# Nanobody recognition of a DUF2187 domain-containing protein

The nanobody covers a surface of the DUF2187 domain-containing protein from Lactobacillales that comprises an aspartate-rich patch, hydrophobic side chains on strands, and a loop with accessible backbone.

Target sequence: MVRVFDYEKWQFKKIRVFLNDGTSTVGELLSIDDVADNDVDDALVLDVDGNPNIGRPIYQKDIKSIELAD

Starting nanobody: QVQLVESGGGLVQAGDSLRLSCAASGRTRSTNPMGWFRQALGKEREFVAVIYRSGGKAYYTDSVKGRFTISRDNAKNTVYLQMNSLKPEDTAVYYCARPRGLSPFLLYDPNSYYYWGQGTQVTVSS

Backbone model:
Amino acid sequence: MVRVFDYEKWQFKKIRVFLNDGTSTVGELLSIDDVADNDVDDALVLDVDGNPNIGRPIYQKDIKSIELAD
Amino acid sequence: QVQLVESGGGLVQAGDSLRLSCAASGRTRSTNPMGWFRQALGKEREFVAVIYRSGGKAYYTDSVKGRFTISRDNAKNTVYLQMNSLKPEDTAVYYCARPRGLSPFLLYDPNSYYYWGQGTQVTVSS
């Protein structure tokens, strides 16, 4: 099981996130969010649009695997 | 529960410097950002600066770039805003803010922030 807080060292790195639904997403890791702060799940927050003003959450329960992207 | 307390405001002359502090209480594993907004009399609250906990990455509104520096002391759970070369148009109540969860979906939008301090007045006379 992926635990998003194991990936804090990758903050501001480009990562690829593979989801349980078979899709994937690439973006810069902006932050990691605690379920206590959002009422959904622990989450990665990614910049997928090339605009750090817009962060997109990816919830831990939906993640299959994570790797660095080049 | 997070509480934010600002300090360091005051009355200064144009060209002077001030340093604002925002002390945060409460603990969280989240690495979401903390930032400063300001509200001048008769205007809406506007974004000033924001900093992420890890890596020190910071973003500024254009009118303060080169004059203001945001910094963070994670050990004290405190964020600072160093304001140099102050101008009368910088006069405002300065608010410290933090999102509750998720990095703000719109980082520069005050509506993306949940926790707010009570504000500290900065007045810059010419």

Numbering is sequential along each chain and follows no antibody scheme. Initially, CDR1 and part of CDR3 meet the target's acidic D33, D34, D37, D39 and D42. CDR2 covers target F12 and L30, while CDR3 also pairs with the backbone of target N53 and G55.

All structures and binding changes are computational predictions, not observations. Each design makes replacements in the template, the best nanobody up to that point.

## 1. S30G/F105Y

For S30G/F105Y, the predicted consequence is that binding roughly holds. In CDR1, glycine gives up the serine's hydrogen bonds to target D33, D34 and D37. In CDR3, tyrosine loses the phenylalanine's backbone pairing with target G55. Binder T31 gains contact with target S31, but this scarcely explains why the losses are tolerated. The template is unchanged.

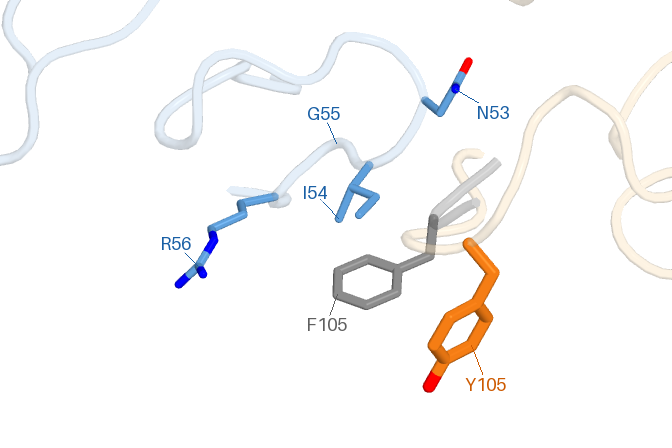
F105Y near target N53, I54, G55 and R56, with the old side chain gray, the new one orange and target residues blue. Dashes in these pictures mark polar contacts in a single prediction; a bond that most other predictions lack is treated as absent in the text.

## 2. S30V/T31V

As a variant of the template, S30V/T31V is a weaker predicted binder and is set aside. The original CDR1 residues hydrogen-bond to target I32, D33, D34 and D37. Valine lacks their hydroxyl groups and may suit this polar site poorly, although the modelled placement is too uncertain to describe new contacts.

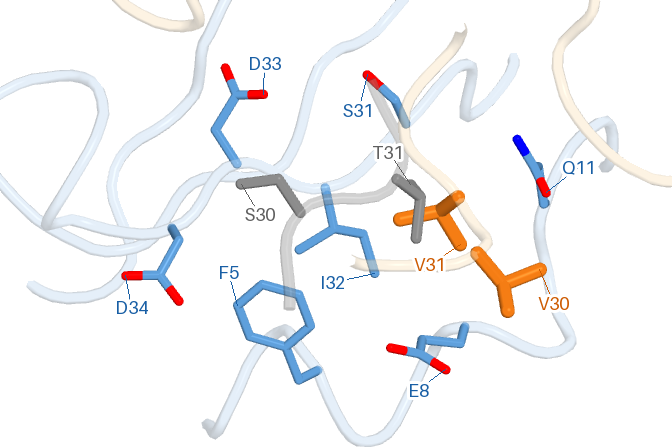
S30V/T31V with target F5, I32, D33 and D34.

## 3. K57R/L102G

Under K57R/L102G, predicted binding is better. Arginine in CDR2 preserves the lysine's contact with target F12 and salt bridge to E28. In CDR3, a leucine that only grazes the target gives way to a glycine whose backbone hydrogen-bonds to target D33, perhaps because the loop can settle closer. Binder N32 and P104 also engage target S31 and P57, respectively. Both replacements enter the template.

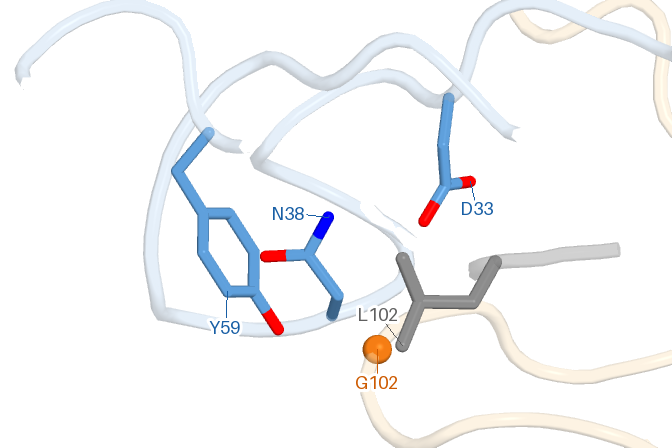
L102G with target D33, N38 and Y59, the old binder superimposed on the new pose.

## 4. G101A/F105W

With G101A/F105W, computed binding improves relative to the template. Position 101 in CDR3 trades a backbone hydrogen bond to target D37 for packing against D33. Tryptophan retains the phenylalanine's contact with target V45 and backbone pairing with G55, adding packing and another hydrogen bond at G55. Its larger ring, which carries an NH donor, plausibly helps, though neither replacement is tested alone. Both are carried forward.

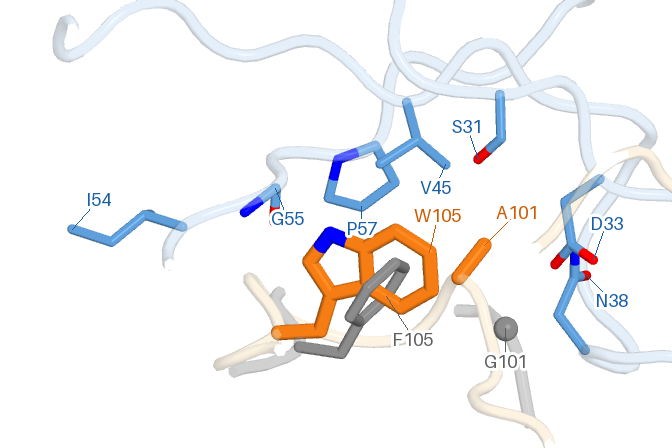
G101A/F105W with target D33, V45 and G55.

## 5. A101R/Y108Q

The predicted consequence of A101R/Y108Q is that binding worsens. Arginine loses the alanine's packing against target D33 and forms no salt bridge, suggesting that a long side chain fits poorly despite the nearby acids. Glutamine, like the tyrosine, contacts target N53, but binder L107 loses a hydrogen bond there. Neither replacement is kept.

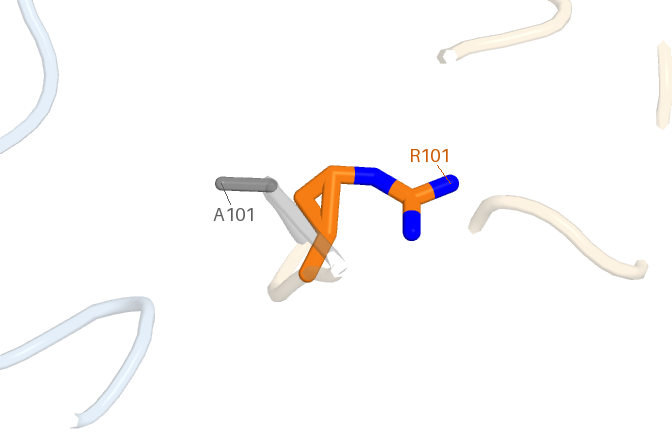
A101R, with the old binder superimposed on the new pose.

## 6. Y52Q/Y115D

The Y52Q/Y115D variant is predicted to be a far weaker binder and is discarded. In CDR2, glutamine keeps contact with target F12 but not L30, covering less hydrophobic surface than tyrosine. In CDR3, aspartate puts a negative charge beside target D37, where tyrosine offers a hydrogen bond. Lost packing and repulsion may both contribute.

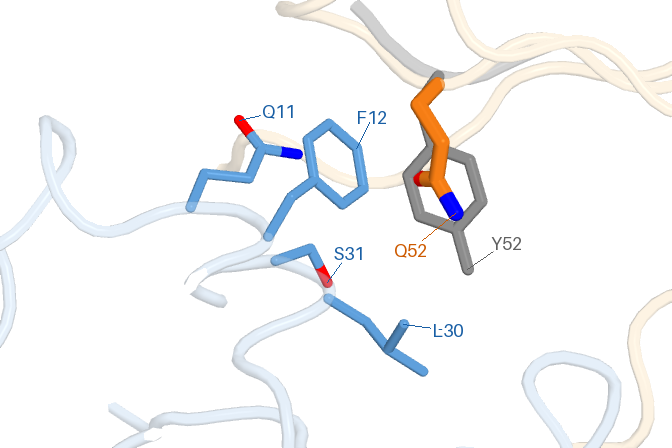
Y52Q with target Q11, F12, L30 and S31.

## 7. T28K/S30R

Under T28K/S30R, modelled binding is worse, so the template stands. Lysine loses the threonine's hydrogen bond to target D37, and arginine exchanges the serine's bonds for a salt bridge to target E8. Binder R29 also releases target F5 and D42, and binder T31 loses backbone pairing with target I32. The added charge apparently cannot offset a rearranged CDR1.

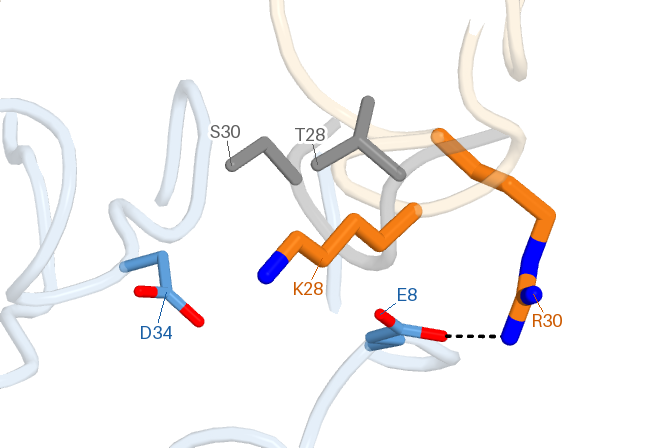
T28K/S30R with target E8 and D34, the old binder superimposed on the new pose.

## 8. R29K/R57I

With R29K/R57I, predicted binding deteriorates. Binder R29 lies against target F5 and bridges D34 and D42, whereas lysine holds no lasting contact, suggesting that arginine's flat guanidinium group matters beyond its charge. Isoleucine at 57 still meets target F12 but cannot form the salt bridge to E28. Both arginines stay.

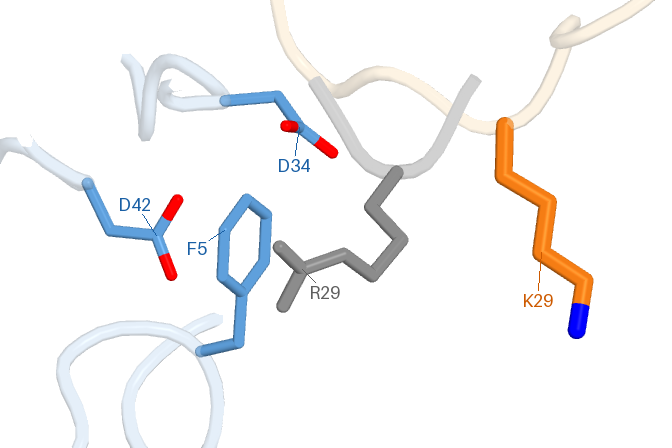
R29K with target F5, D34 and D42.

## 9. T31I/Y114Q

For T31I/Y114Q, the computed result is that binding worsens. Isoleucine preserves backbone pairing with target I32 and adds packing against E8, S31 and I32, but lacks the threonine's additional hydrogen bond to the I32 backbone. That hydroxyl may outweigh the packing. Position 114 makes no stable target contact in either form, though an indirect effect remains possible. The pair is dropped.

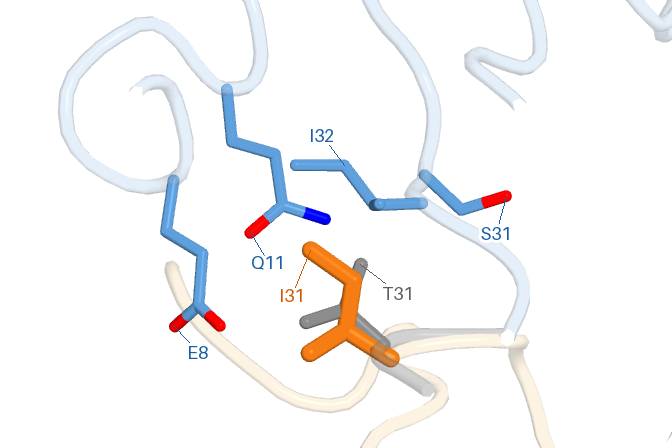
T31I with target E8, Q11, S31 and I32.

## 10. M34I/G55R/L106N

As a variant of the template, M34I/G55R/L106N is a stronger predicted binder. Arginine in CDR2 reaches target F12, which glycine does not. In CDR3, asparagine turns the leucine's marginal contacts into a hydrogen bond to target N53 and packing against I54, although binder L107 and Y108 each lose a bond to N53. Binder position 34 remains off the interface. Broader coverage may explain the gain, and all three replacements are retained.

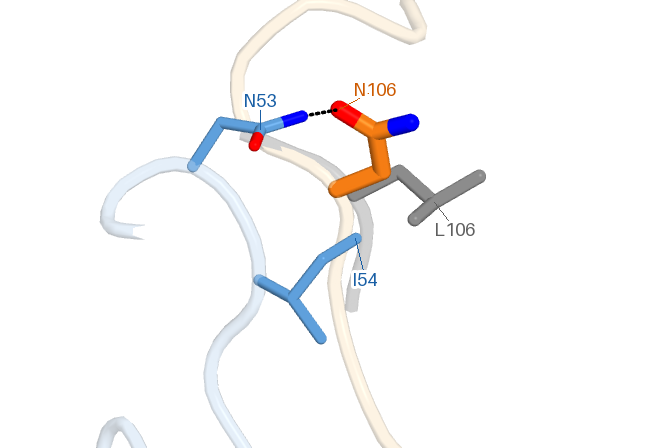
L106N with target N53 and I54.

## 11. S30R/N32S/S54T

Under S30R/N32S/S54T, predicted binding is far worse. Arginine forfeits the serine's hydrogen bonds to the acidic patch, and the shorter residue at 32 loses the asparagine's bonds to target S31 and D33. Threonine at 54 preserves the bond to target Q11, so CDR1 is the likelier source of the decline. The template is unchanged.

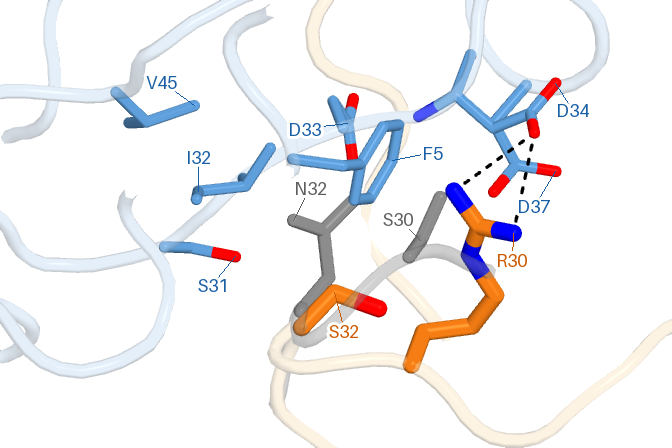
S30R/N32S with target S31, D33, D34 and D37.

## 12. R53W/Y108L

With R53W/Y108L, computed binding improves, and both replacements join the template. Neither residue at CDR2 position 53 engages the target consistently, and leucine rests against target N53 as tyrosine does. Binder R29 gains a backbone hydrogen bond to target D34, while binder N106 loses its bond to target N53. These contacts do not explain the improvement.

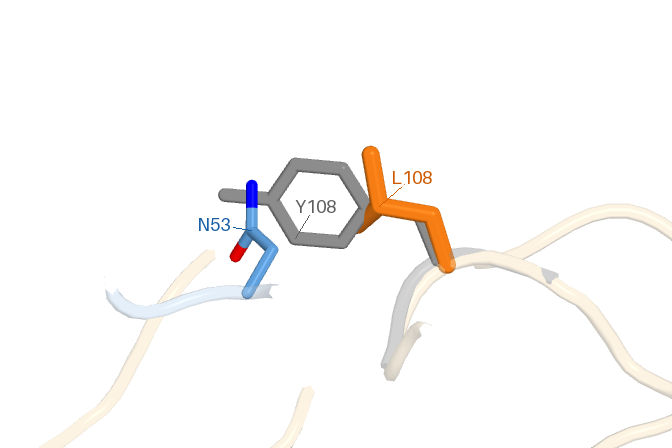
Y108L with target N53.

## 13. T28M/L107F

The expected consequence of T28M/L107F is that binding worsens greatly. Methionine loses the threonine's hydrogen bond to target D37, and binder R29, R100 and A101 also shed contacts with the acidic patch. Phenylalanine maintains the leucine's packing and backbone pairing with target N53, which points tentatively to position 28. Neither replacement is adopted.

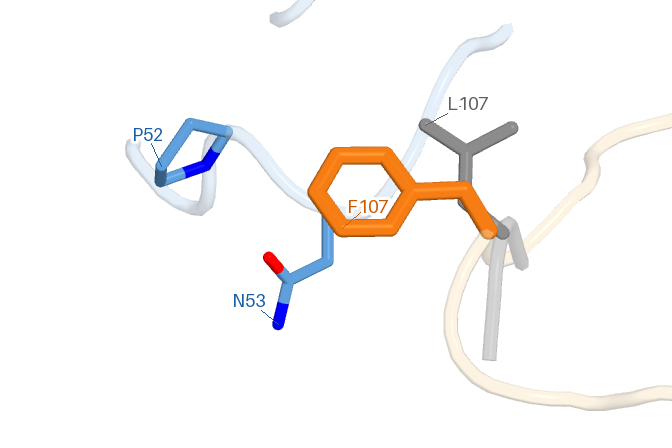
L107F with target P52 and N53.

## 14. T28K/R100Y

The T28K/R100Y variant is a weaker predicted binder and is not kept. Lysine again loses the hydrogen bond to target D37. In CDR3, tyrosine stays against target D37 and adds contacts with N38, but sacrifices the arginine's salt bridge to D39. Either lost interaction could account for the result.

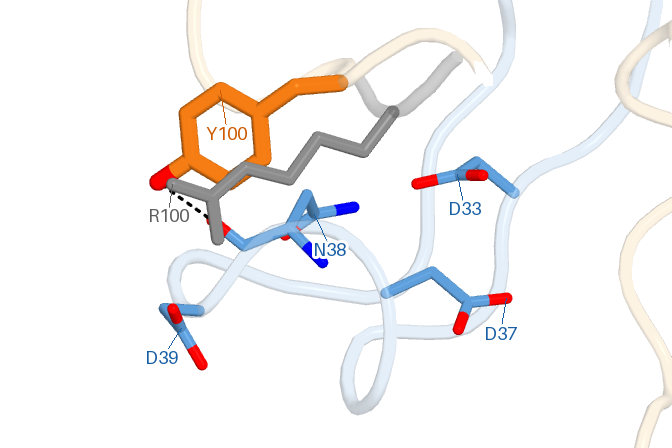
R100Y with target D33, D37, N38 and D39.

## 15. S103E/L108G

Under S103E/L108G, modelled binding is worse. Glycine removes the leucine's packing against target N53 and may loosen CDR3. Glutamate, like serine, only brushes target P57, but its charge may be unfavorable near an acidic target. The template stands.

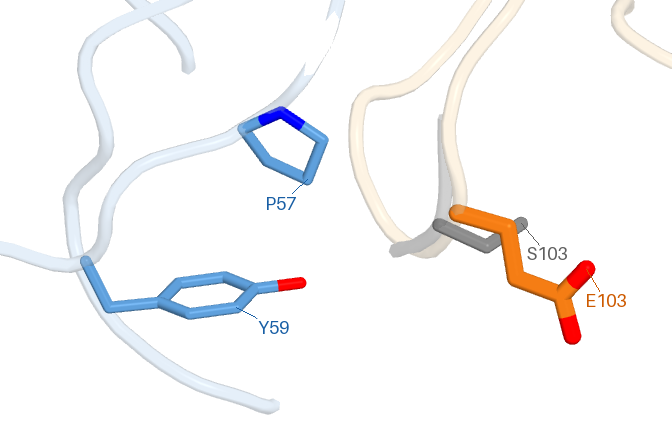
S103E with target P57 and Y59.

## 16. S30V/Y115R

With S30V/Y115R, predicted binding deteriorates sharply, and the pair is discarded. Valine makes none of the serine's hydrogen bonds, while arginine loses the tyrosine's bond and packing at target D37 despite its complementary charge. Binder T28 also releases D37. New contacts from binder R27 and Y114 to the acidic patch apparently fail to compensate.

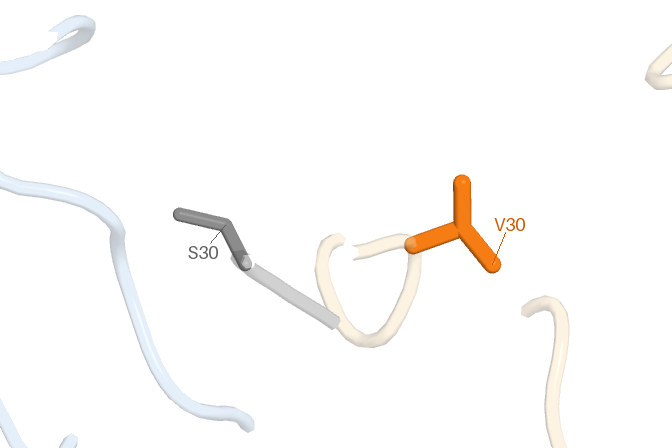
S30V, with the old binder superimposed on the new pose.

## What the target favors

The best design is design 12, predicted to bind far better than the start, with a confidently modelled interface. It carries M34I/R53W/G55R/K57R/G101A/L102G/F105W/L106N/Y108L.

Final sequence: QVQLVESGGGLVQAGDSLRLSCAASGRTRSTNPIGWFRQALGKEREFVAVIYWSRGRAYYTDSVKGRFTISRDNAKNTVYLQMNSLKPEDTAVYYCARPRAGSPWNLLDPNSYYYWGQGTQVTVSS

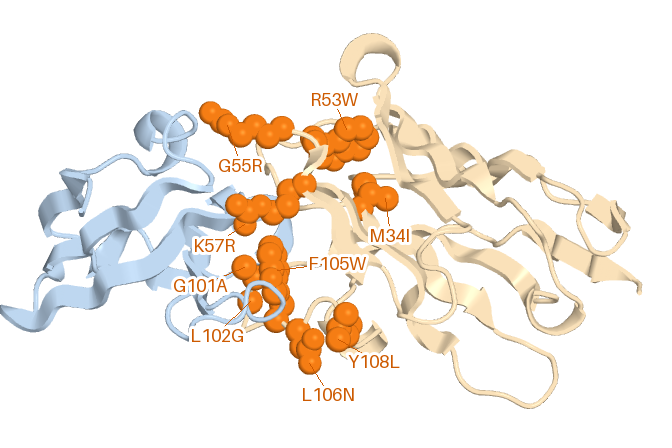
The final complex, with the target pale blue, the binder pale orange and side chains that differ from the start as orange spheres.

Because the replacements come in groups, preferences at single positions remain inferences. At the acidic patch, the predictions favor precisely placed hydrogen-bonding groups on binder T28, S30, T31, N32 and Y115, with arginines at 29 and 100 supplying salt bridges. Small residues suit binder positions 101 and 102. Size also seems important at 30, where a design with glycine is tolerated but those with valine or arginine fare worse.

Around target F12 and L30, they favor an aromatic residue at binder position 52, supported by arginines at 55 and 57, the latter reaching target E28. Along target V45 and the N53–G55 loop, they favor binder W105 and L107 pairing with the backbone, with N106 and L108 adding side-chain packing.

The predictions argue against long side chains at binder positions 28, 30 and 101, acidic residues near the target's aspartates, and the removal of packing at 52 or 108. Even on this acidic surface, positive charge appears useful only where the side chain fits.